# Shaping a minibinder against archaeal ribonuclease P protein component 2

The target, archaeal ribonuclease P protein component 2: MILPSSRHKKRYIYFEVISDEKVFKDEVKKGIYDTALRFLGEDGFSKAGIQIVNDNIIRVDSQYKDTMIAVLSLVRRIGEKQIVINTLKTSGSIKKLAKNEVLKKDGKRFSQ

The starting design, a 68-residue helical minibinder: QLEFFIEVLEEFKNFKPSLKKHVVENGKKLINLVKNLQIFSPKELEIIKKVMEEVFEEIEEELEELQQ

Backbone model:
């Protein structure tokens, strides 16, 4: 089904961080935000609606999905540690992303 | 914006060999995204393309040598 365009729809981006050294999740978050700000500027950054939902999922306004994937590709180091951030999947639904990554919670049910 | 983008591309040449394969894969996606997003002018895109070709050709040659 093709949905009408929606300026307020969100997109979720599932990513991985590749590094030869241990990189802390808070540092990765800061690096992502710093890179996004530098690439988009303050106005674009504000409009993108960036929210890091957990260690591996980012939510953005839907019209900024591809822009955010570009931002992730531009993150190249955290401090002196080299990293690569790779986008694995995008979706309008966080539940669809969870199918590829098992979320451990009380009461999780078997999906069909 | 252009200066930051070029700075990142040039830094890819200095990545550890273990990461360079991932850098090339990500770089190819990045170029396609940037072309489609129309963030840069046609003149800026020409500069980016030239830099990318030089950087990735160098990395790919290094990766081929490491597979020996």
């Amino acid at each position: 089904m093709i949905l009408p365009s929606s300026r307020h729809k969100k997109r979720y981006i599932y990513f991985e961080v590749i590094s030869d050294e241990k990189v802390f999740k808070d540092e990765v978050k800061k690096g992502i935000y710093d890179t996004a700000l530098r690439f988009l500027g303050e106005d674009g950054f504000s409009k993108a609606g960036i929210q890091i939902v957990n260690d591996n999922i980012i939510r953005v306004d839907s019209q900024y999905k591809d822009t955010m994937i570009a931002v992730l590709s531009l993150v190249r180091r955290i401090g002196e540690k080299q990293i690569v951030i790779n986008t694995l999947k995008t979706s309008g639904s966080i539940k669809k992303l969870a199918k590829n990554e098992v979320l451990k919670k009380d009461g999780k049910r078997f999906s069909q | 914006q252009l200066e930051f983008f070029i700075e990142v591309l040039e830094e890819f040449k200095n990545f550890k060999p273990s990461l360079k394969k991932h850098v090339v894969e990500n770089g190819k996606k990045l170029i396609n995204l940037v072309k489609n997003l129309q963030i840069f002018s046609p003149k800026e895109l020409e500069i980016i393309k030239k830099v990318m070709e030089e950087v990735f050709e160098e990395i790919e040659e290094e990766l081929e040598e490491l597979q020996q």

The site has a helical part, with target Phe39, Ala70 and Leu74 offering nonpolar surface, and a region of strands and loops around target Ile18, Gln82 and Val84. Target Asp20, Glu21 and Arg76 bring charge to this region. The binder meets the site with its first two helices and adjoining loops.

All structures and outcomes here are computed predictions, not measurements. Each step applies its mutations to the binder that is the running best, and is judged against it.

## The first two helices and their connecting loop

Step 1. In the presence of K16I and L30F, predicted binding appears about the same. Ile16 trades the lysine's salt bridge with target Glu21 for packing against target Asp20, and keeps the backbone hydrogen bond to target Gln82. Leu30 lies against target Ala70 and Ser73, whereas the larger Phe30 reaches target Phe39, Ala70 and Leu74. The changes may offset each other or both matter little. The starting design stays.

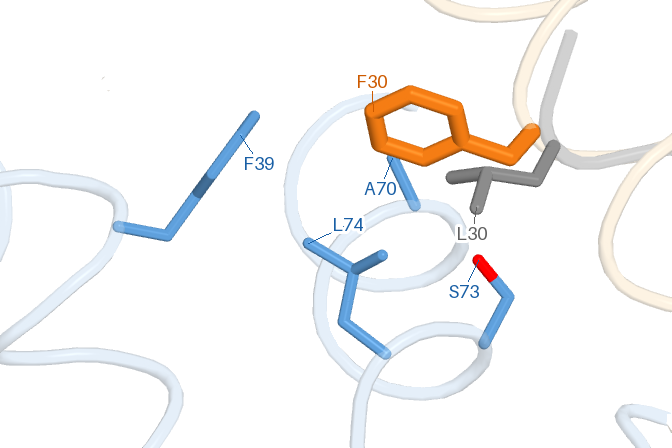
L30F beside target Phe39, Ala70, Ser73 and Leu74, with the old side chain gray, the new one orange and target residues blue. Each close-up shows one of several predicted models, with close polar atoms joined by dashes; the text goes by what most predictions agree on, which may be fewer bonds.

Step 2. For the F4W, F15A variant, predicted affinity rises. In helix 1, Trp4 keeps the phenylalanine's contacts with target Thr35, Arg38 and Phe39, and its larger ring extends to target Leu74. In the loop, Ala15 gives up most of Phe15's packing on target Arg76, Gln82 and Val84, but binder Phe12 now meets that arginine and binder Leu19 that valine. Binder Glu7 loses its salt bridges. Either mutation could be responsible for the gain, and both enter the running best.

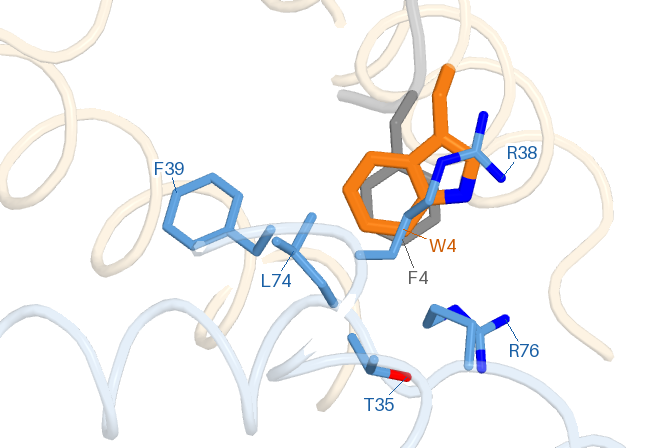
F4W with target Thr35, Arg38, Phe39 and Leu74.

Step 3. With K16D and L33S, the prediction is weaker binding. Asp16 adds a hydrogen bond to target Gln82, but loses the salt bridge and puts negative charge near target Asp20. In helix 2, Leu33 covers target Asp66, Ile69 and Ala70, while the small, polar Ser33 reaches only the alanine. Lost nonpolar cover is a plausible cost, though the two effects cannot be separated.

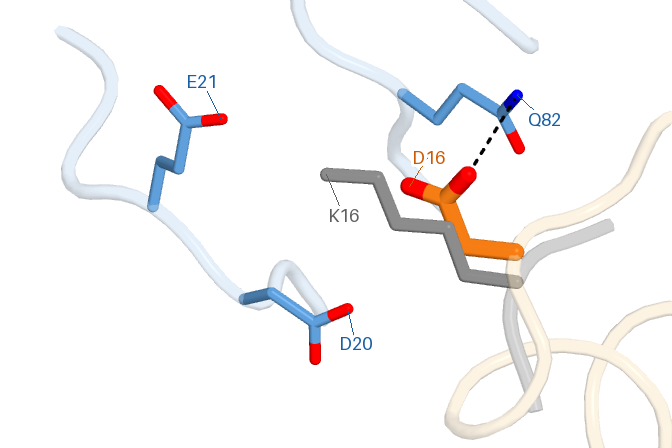
K16D near target Asp20, Glu21 and Gln82.

Step 4. In the presence of V8T, F12M, K16E and L19K, modelled binding appears diminished. Thr8 touches target Leu74 as valine does, but Met12 only grazes target Arg76, where Phe12 packs. Glu16 loses the salt bridge and sits near target Asp20. Lys19 pairs with that aspartate but leaves target Ile18. The new ion pair may be poor compensation for lost hydrophobic packing, since a charged group is costly to draw out of water.

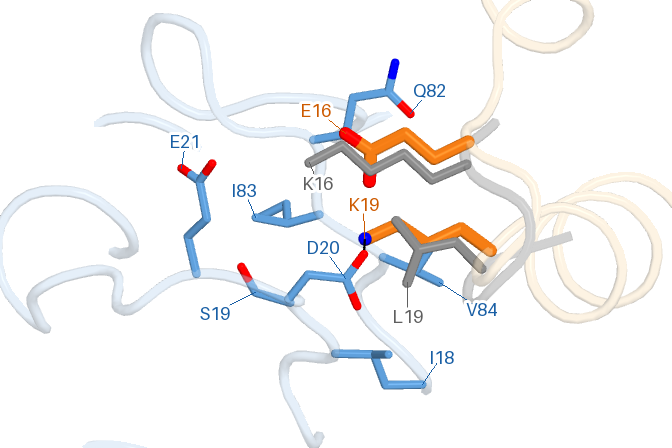
L19K and K16E among target Ile18, Asp20, Glu21, Gln82 and Val84.

Step 5. For the F12Y, A15Y, S18R, L19F variant, predicted affinity falls. Tyr12 exchanges packing on target Arg76 for a hydrogen bond to the backbone of target Ser73. Tyr15 takes over that packing and bonds to the backbone of target Arg76 and Ile83. Arg18 turns the serine's hydrogen bond with target Asp20 into a salt bridge, and Phe19 spreads onto target Ser19 and Asp20. These richer contacts do not explain the decline; crowding among the enlarged side chains is one possibility.

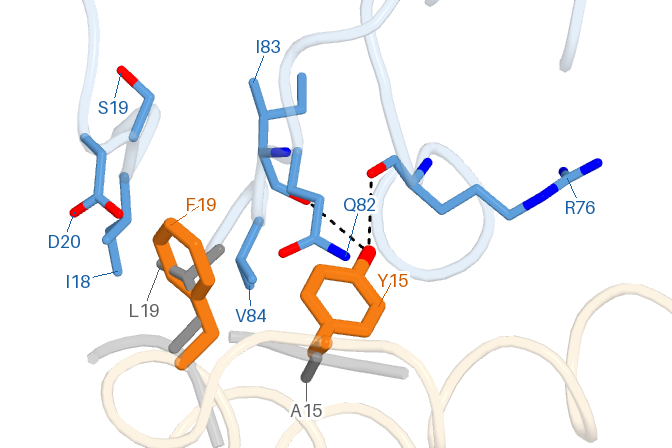
L19F and A15Y with target Ile18, Asp20, Arg76, Gln82 and Val84.

## The far end of helix 2 and the loop contacts

Step 6. The combination Q1D, A15Y and L37P is predicted to weaken binding. Asp1 replaces a hydrogen bond to the backbone of target Phe39 with a salt bridge to target Arg38. Tyr15 again settles against target Arg76, while binder Phe12 and Val23 lose their contact with it. Pro37 abandons the leucine's packing on target Asp66 and Thr67. Proline also lacks a backbone hydrogen-bond donor, so it may disturb the end of helix 2.

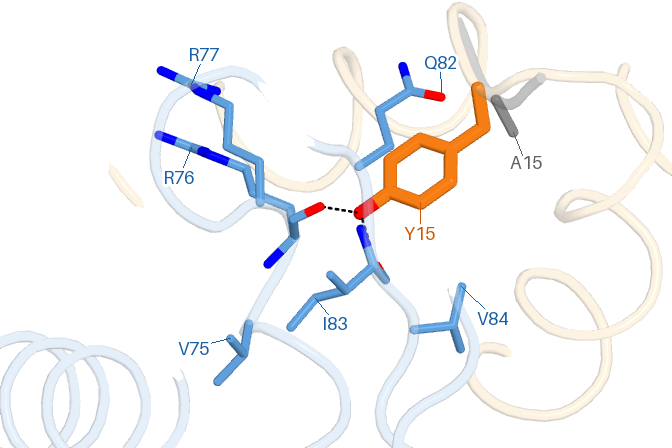
A15Y beside target Arg76, Gln82, Ile83 and Val84.

Step 7. In the presence of F12Y, K29E and L37R, computed binding appears reduced. Tyr12 bonds to the backbone of target Ser73 and this time stays on target Arg76. Glu29 loses the lysine's hydrogen bond to target Asn86. Arg37 touches target Asp66 without forming a salt bridge, and leaves target Thr67. Helix 2 thus gives up contacts at both positions, which may account for the drop.

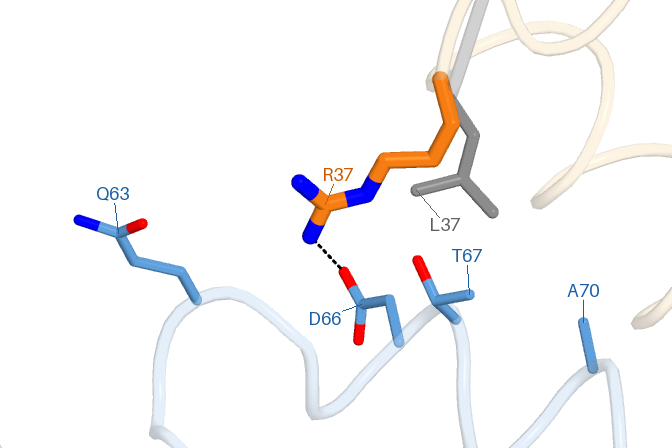
L37R near target Asp66 and Thr67.

Step 8. For the K16E, K29R, K43E variant, predicted affinity rises. Where Lys29 bonds to target Asn86, the longer Arg29 lies along target Ile69 and bonds to the backbone of target Thr87. Glu16 retains its contacts with target Gln82 but faces like charges at target Asp20 and Glu21. Position 43, in helix 3, makes no lasting contact either way. Arginine offers the most visible explanation, though it is not tested alone, and the Lys16 salt bridge is evidently dispensable. All three mutations are carried forward.

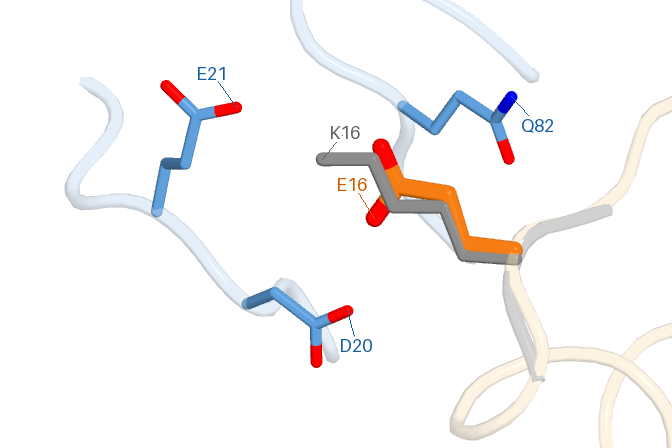
K16E with target Asp20, Glu21 and Gln82.

Step 9. With F12L and L19W, predicted binding is far weaker. Phe12 had rested on target Arg76, and Leu19 on target Ile18, Gln82 and Val84. The variant cannot be placed reliably on the target, so its contacts are unknown. Removing one ring while adding a bulky one nearby may spoil the fit.

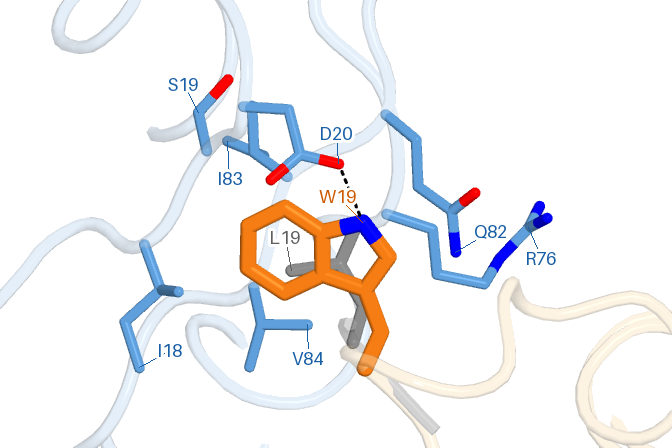
L19W in the region of target Ile18, Gln82 and Val84.

Step 10. In the presence of V24L, E25K, L33I and E46K, predicted binding appears enhanced. Ile33 covers target Asp66, Ile69 and Ala70 just as leucine does, and binder Leu37 slips off that aspartate. Positions 24, 25 and 46 have no persistent target contact before or after. The contacts do not explain the gain, which might involve the binder's own packing or its more positive charge. All four join the running best.

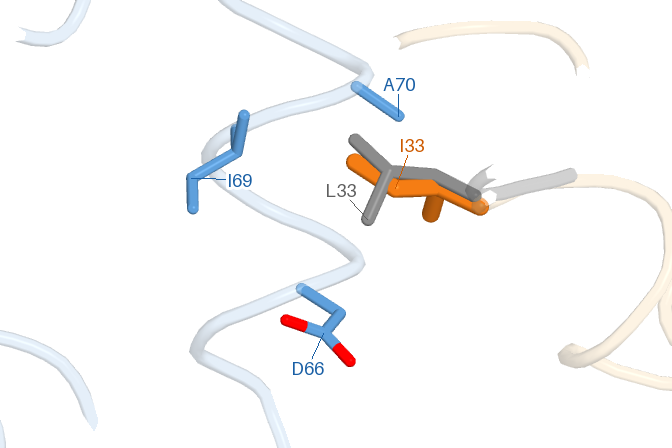
L33I against target Asp66, Ile69 and Ala70.

## Helix 1 and the edge of the strands

Step 11. For the V8L, E11Q, R29K variant, predicted affinity stays roughly level. Leu8 meets target Leu74 as valine does, while binder Trp4 loses touch with target Thr35 and Leu74. Gln11 drops the salt bridge to target Arg77, and Lys29 only brushes the residues that arginine engages. None of these lost contacts seems essential in this combination. The running best is unchanged.

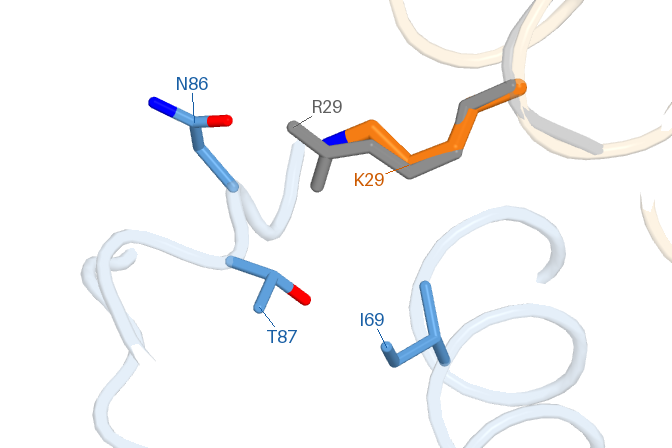
R29K near target Ile69, Asn86 and Thr87.

Step 12. Together, W4F, E16M and R29K weaken predicted binding. Phe4 no longer reaches target Leu74. Met16 removes the like-charge pairing and keeps the contacts with target Gln82, while Lys29 stays on target Ile69 but loses the bond to target Thr87. Read alongside step 2, this suggests a preference for tryptophan at position 4. Its contact with target Leu74 may not be the whole reason, since step 11 loses that with little effect.

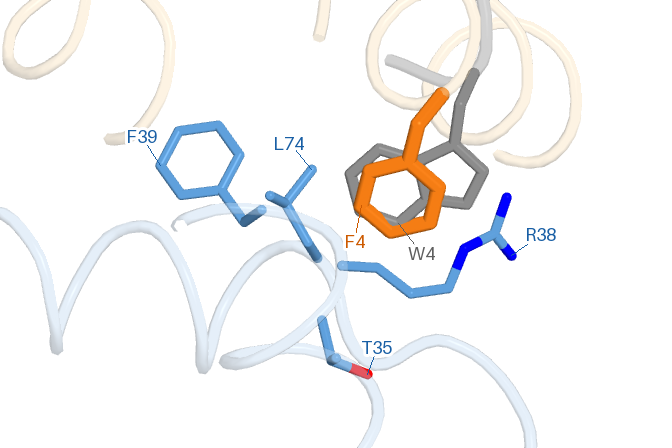
W4F with target Thr35, Arg38, Phe39 and Leu74.

Step 13. In the presence of F12Q, N14Y, V23R and L37K, modelled binding appears greatly diminished. Gln12 scarcely reaches target Arg76, and Tyr14 loses the backbone hydrogen bond to target Gln82. Arg23 keeps the valine's packing on target Arg76 and bonds to the backbone there and at target Ile83, but brings one positive side chain close to another. Lys37 shifts from target Thr67 to Asp66. Several costs probably add up.

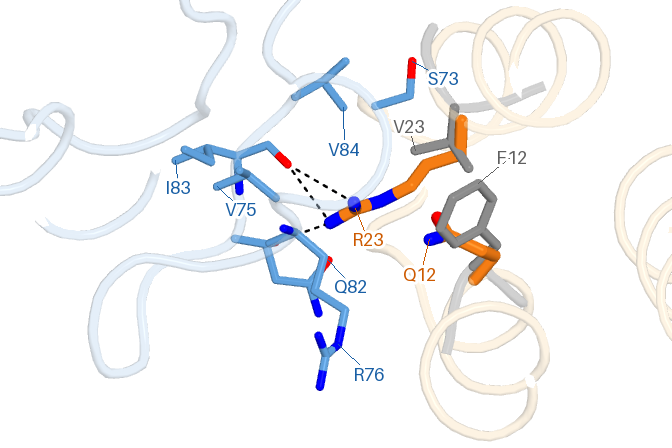
V23R and F12Q around target Ser73, Arg76, Ile83 and Val84.

Step 14. For the A15Y, E16L, R29K, L37I variant, predicted affinity falls sharply. Tyr15 makes its familiar backbone bonds, and binder Val23 again loses target Arg76. Leu16 keeps only the backbone bond to target Gln82, Lys29 leaves target Ile69, and Ile37 moves from target Thr67 to Phe39 and Asp66. The size of the drop is not obvious from these contacts, though tyrosine may be displacing useful packing.

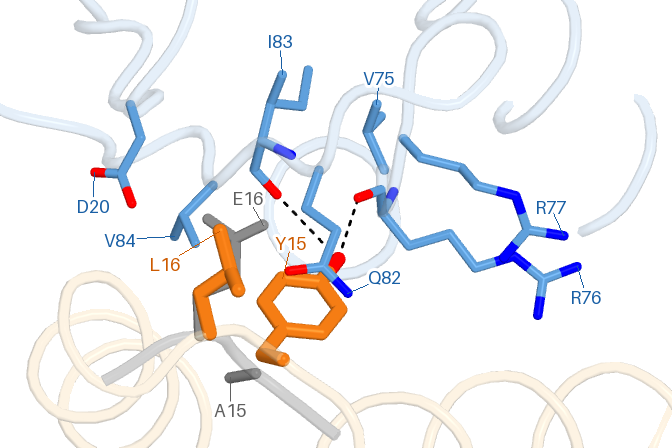
A15Y and E16L with target Asp20, Arg76, Gln82 and Val84.

## Around the target's helices

Step 15. The set Q1M, L9V and E65K improves predicted binding. Gln1 by now only skims target Arg38, whereas Met1 lies on target Phe39, a good partner for its flexible, nonpolar side chain. Val9 makes a faint contact with target Leu74 that leucine lacks, and position 65 in helix 3 stays out of contact. Methionine is a plausible contributor, but the gain belongs to the set, which becomes the running best.

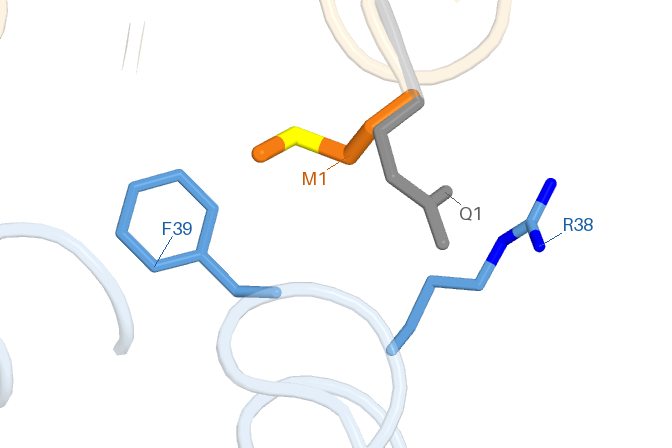
Q1M beside target Arg38 and Phe39.

Step 16. In the presence of F12N, S18K and L30W, computed binding appears much weaker. Asn12 offers target Arg76 a hydrogen bond in place of aromatic packing. Lys18 touches target Asp20 but loses the serine's hydrogen bond. Trp30 keeps target Ser73 and Leu74 while leaving Ala70. Since step 1 tolerates phenylalanine at position 30, tryptophan may exceed the available room, although the other mutations could equally be responsible.

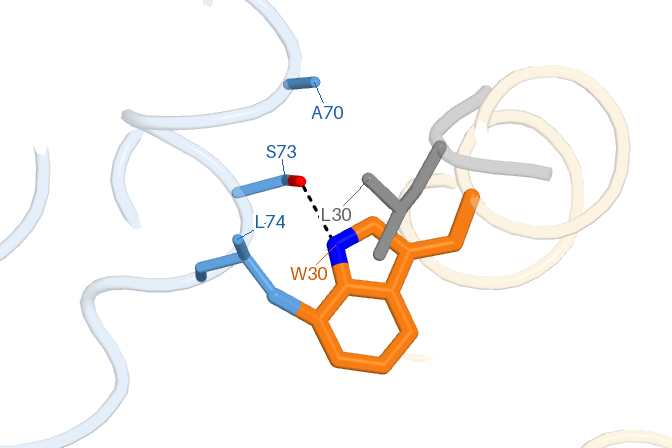
L30W with target Ala70, Ser73 and Leu74.

Step 17. For the V9L, A15I, I33H, L37H variant, predicted affinity falls steeply. Leu9 gives up the faint contact with target Leu74. Ile15 packs on target Gln82, while binder Phe12 loses target Arg76. His33 leaves target Ile69 for Thr67 and Ala70, and His37 lets go of target Thr67, only grazing Asp66. Polar rings may be poor substitutes for aliphatic side chains here.

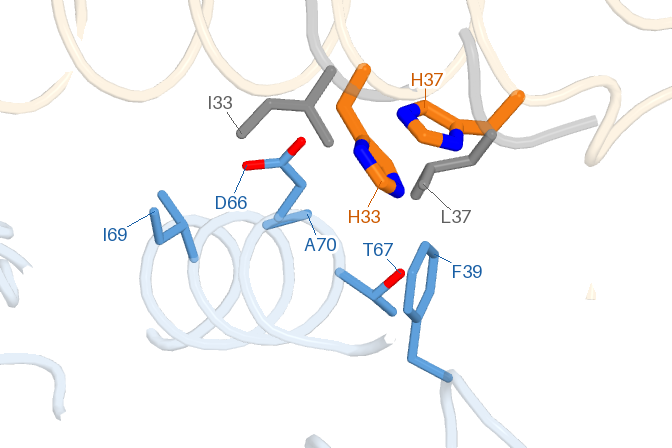
I33H and L37H near target Asp66, Thr67, Ile69 and Ala70.

## What the target asks of a binder

The overall best is the design from step 15: MLEWFIEVVEEFKNAEPSLKKHVLKNGKRLINIVKNLQIFSPEELKIIKKVMEEVFEEIEEELEKLQQ

It carries the mutations of steps 2, 8, 10 and 15. Its modelled interface is confident, and its predicted binding is far better than that of the start.

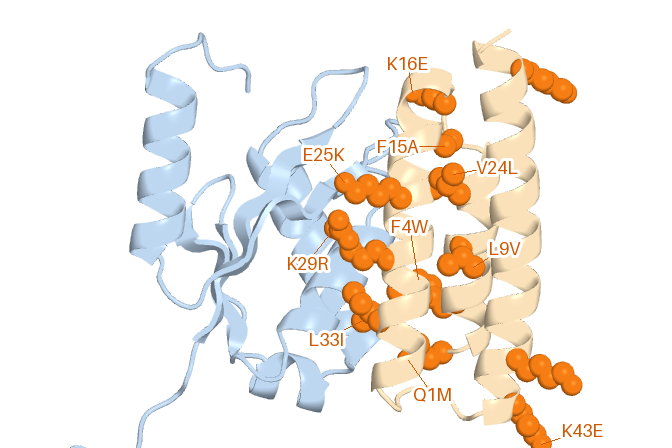
The final complex, with the target pale blue, the binder pale orange and side chains that differ from the start as orange spheres.

The predictions favor nonpolar cover over target Phe39 and Leu74, supplied by binder Met1, Trp4, Phe5 and Val8. They favor Phe12 on target Arg76, with a small alanine at binder position 15, and Leu19 on target Ile18 and Val84. Further along helix 2, binder Leu30, Ile33 and Leu37 suit the surface from target Asp66 to Leu74, and Arg29 supplies both packing and a hydrogen bond. Backbone bonds from binder positions 14 and 16 to target Gln82 persist in the final design, even with an acidic side chain at 16.

Every variant that replaces Phe12, Leu19 or Leu37, enlarges Ala15, or makes position 33 polar has weaker predicted binding. Because mutations always come in groups, these are patterns and do not establish individual effects. They argue against crowding target Arg76, and against trading well-fitted hydrophobic side chains for extra hydrogen bonds or salt bridges.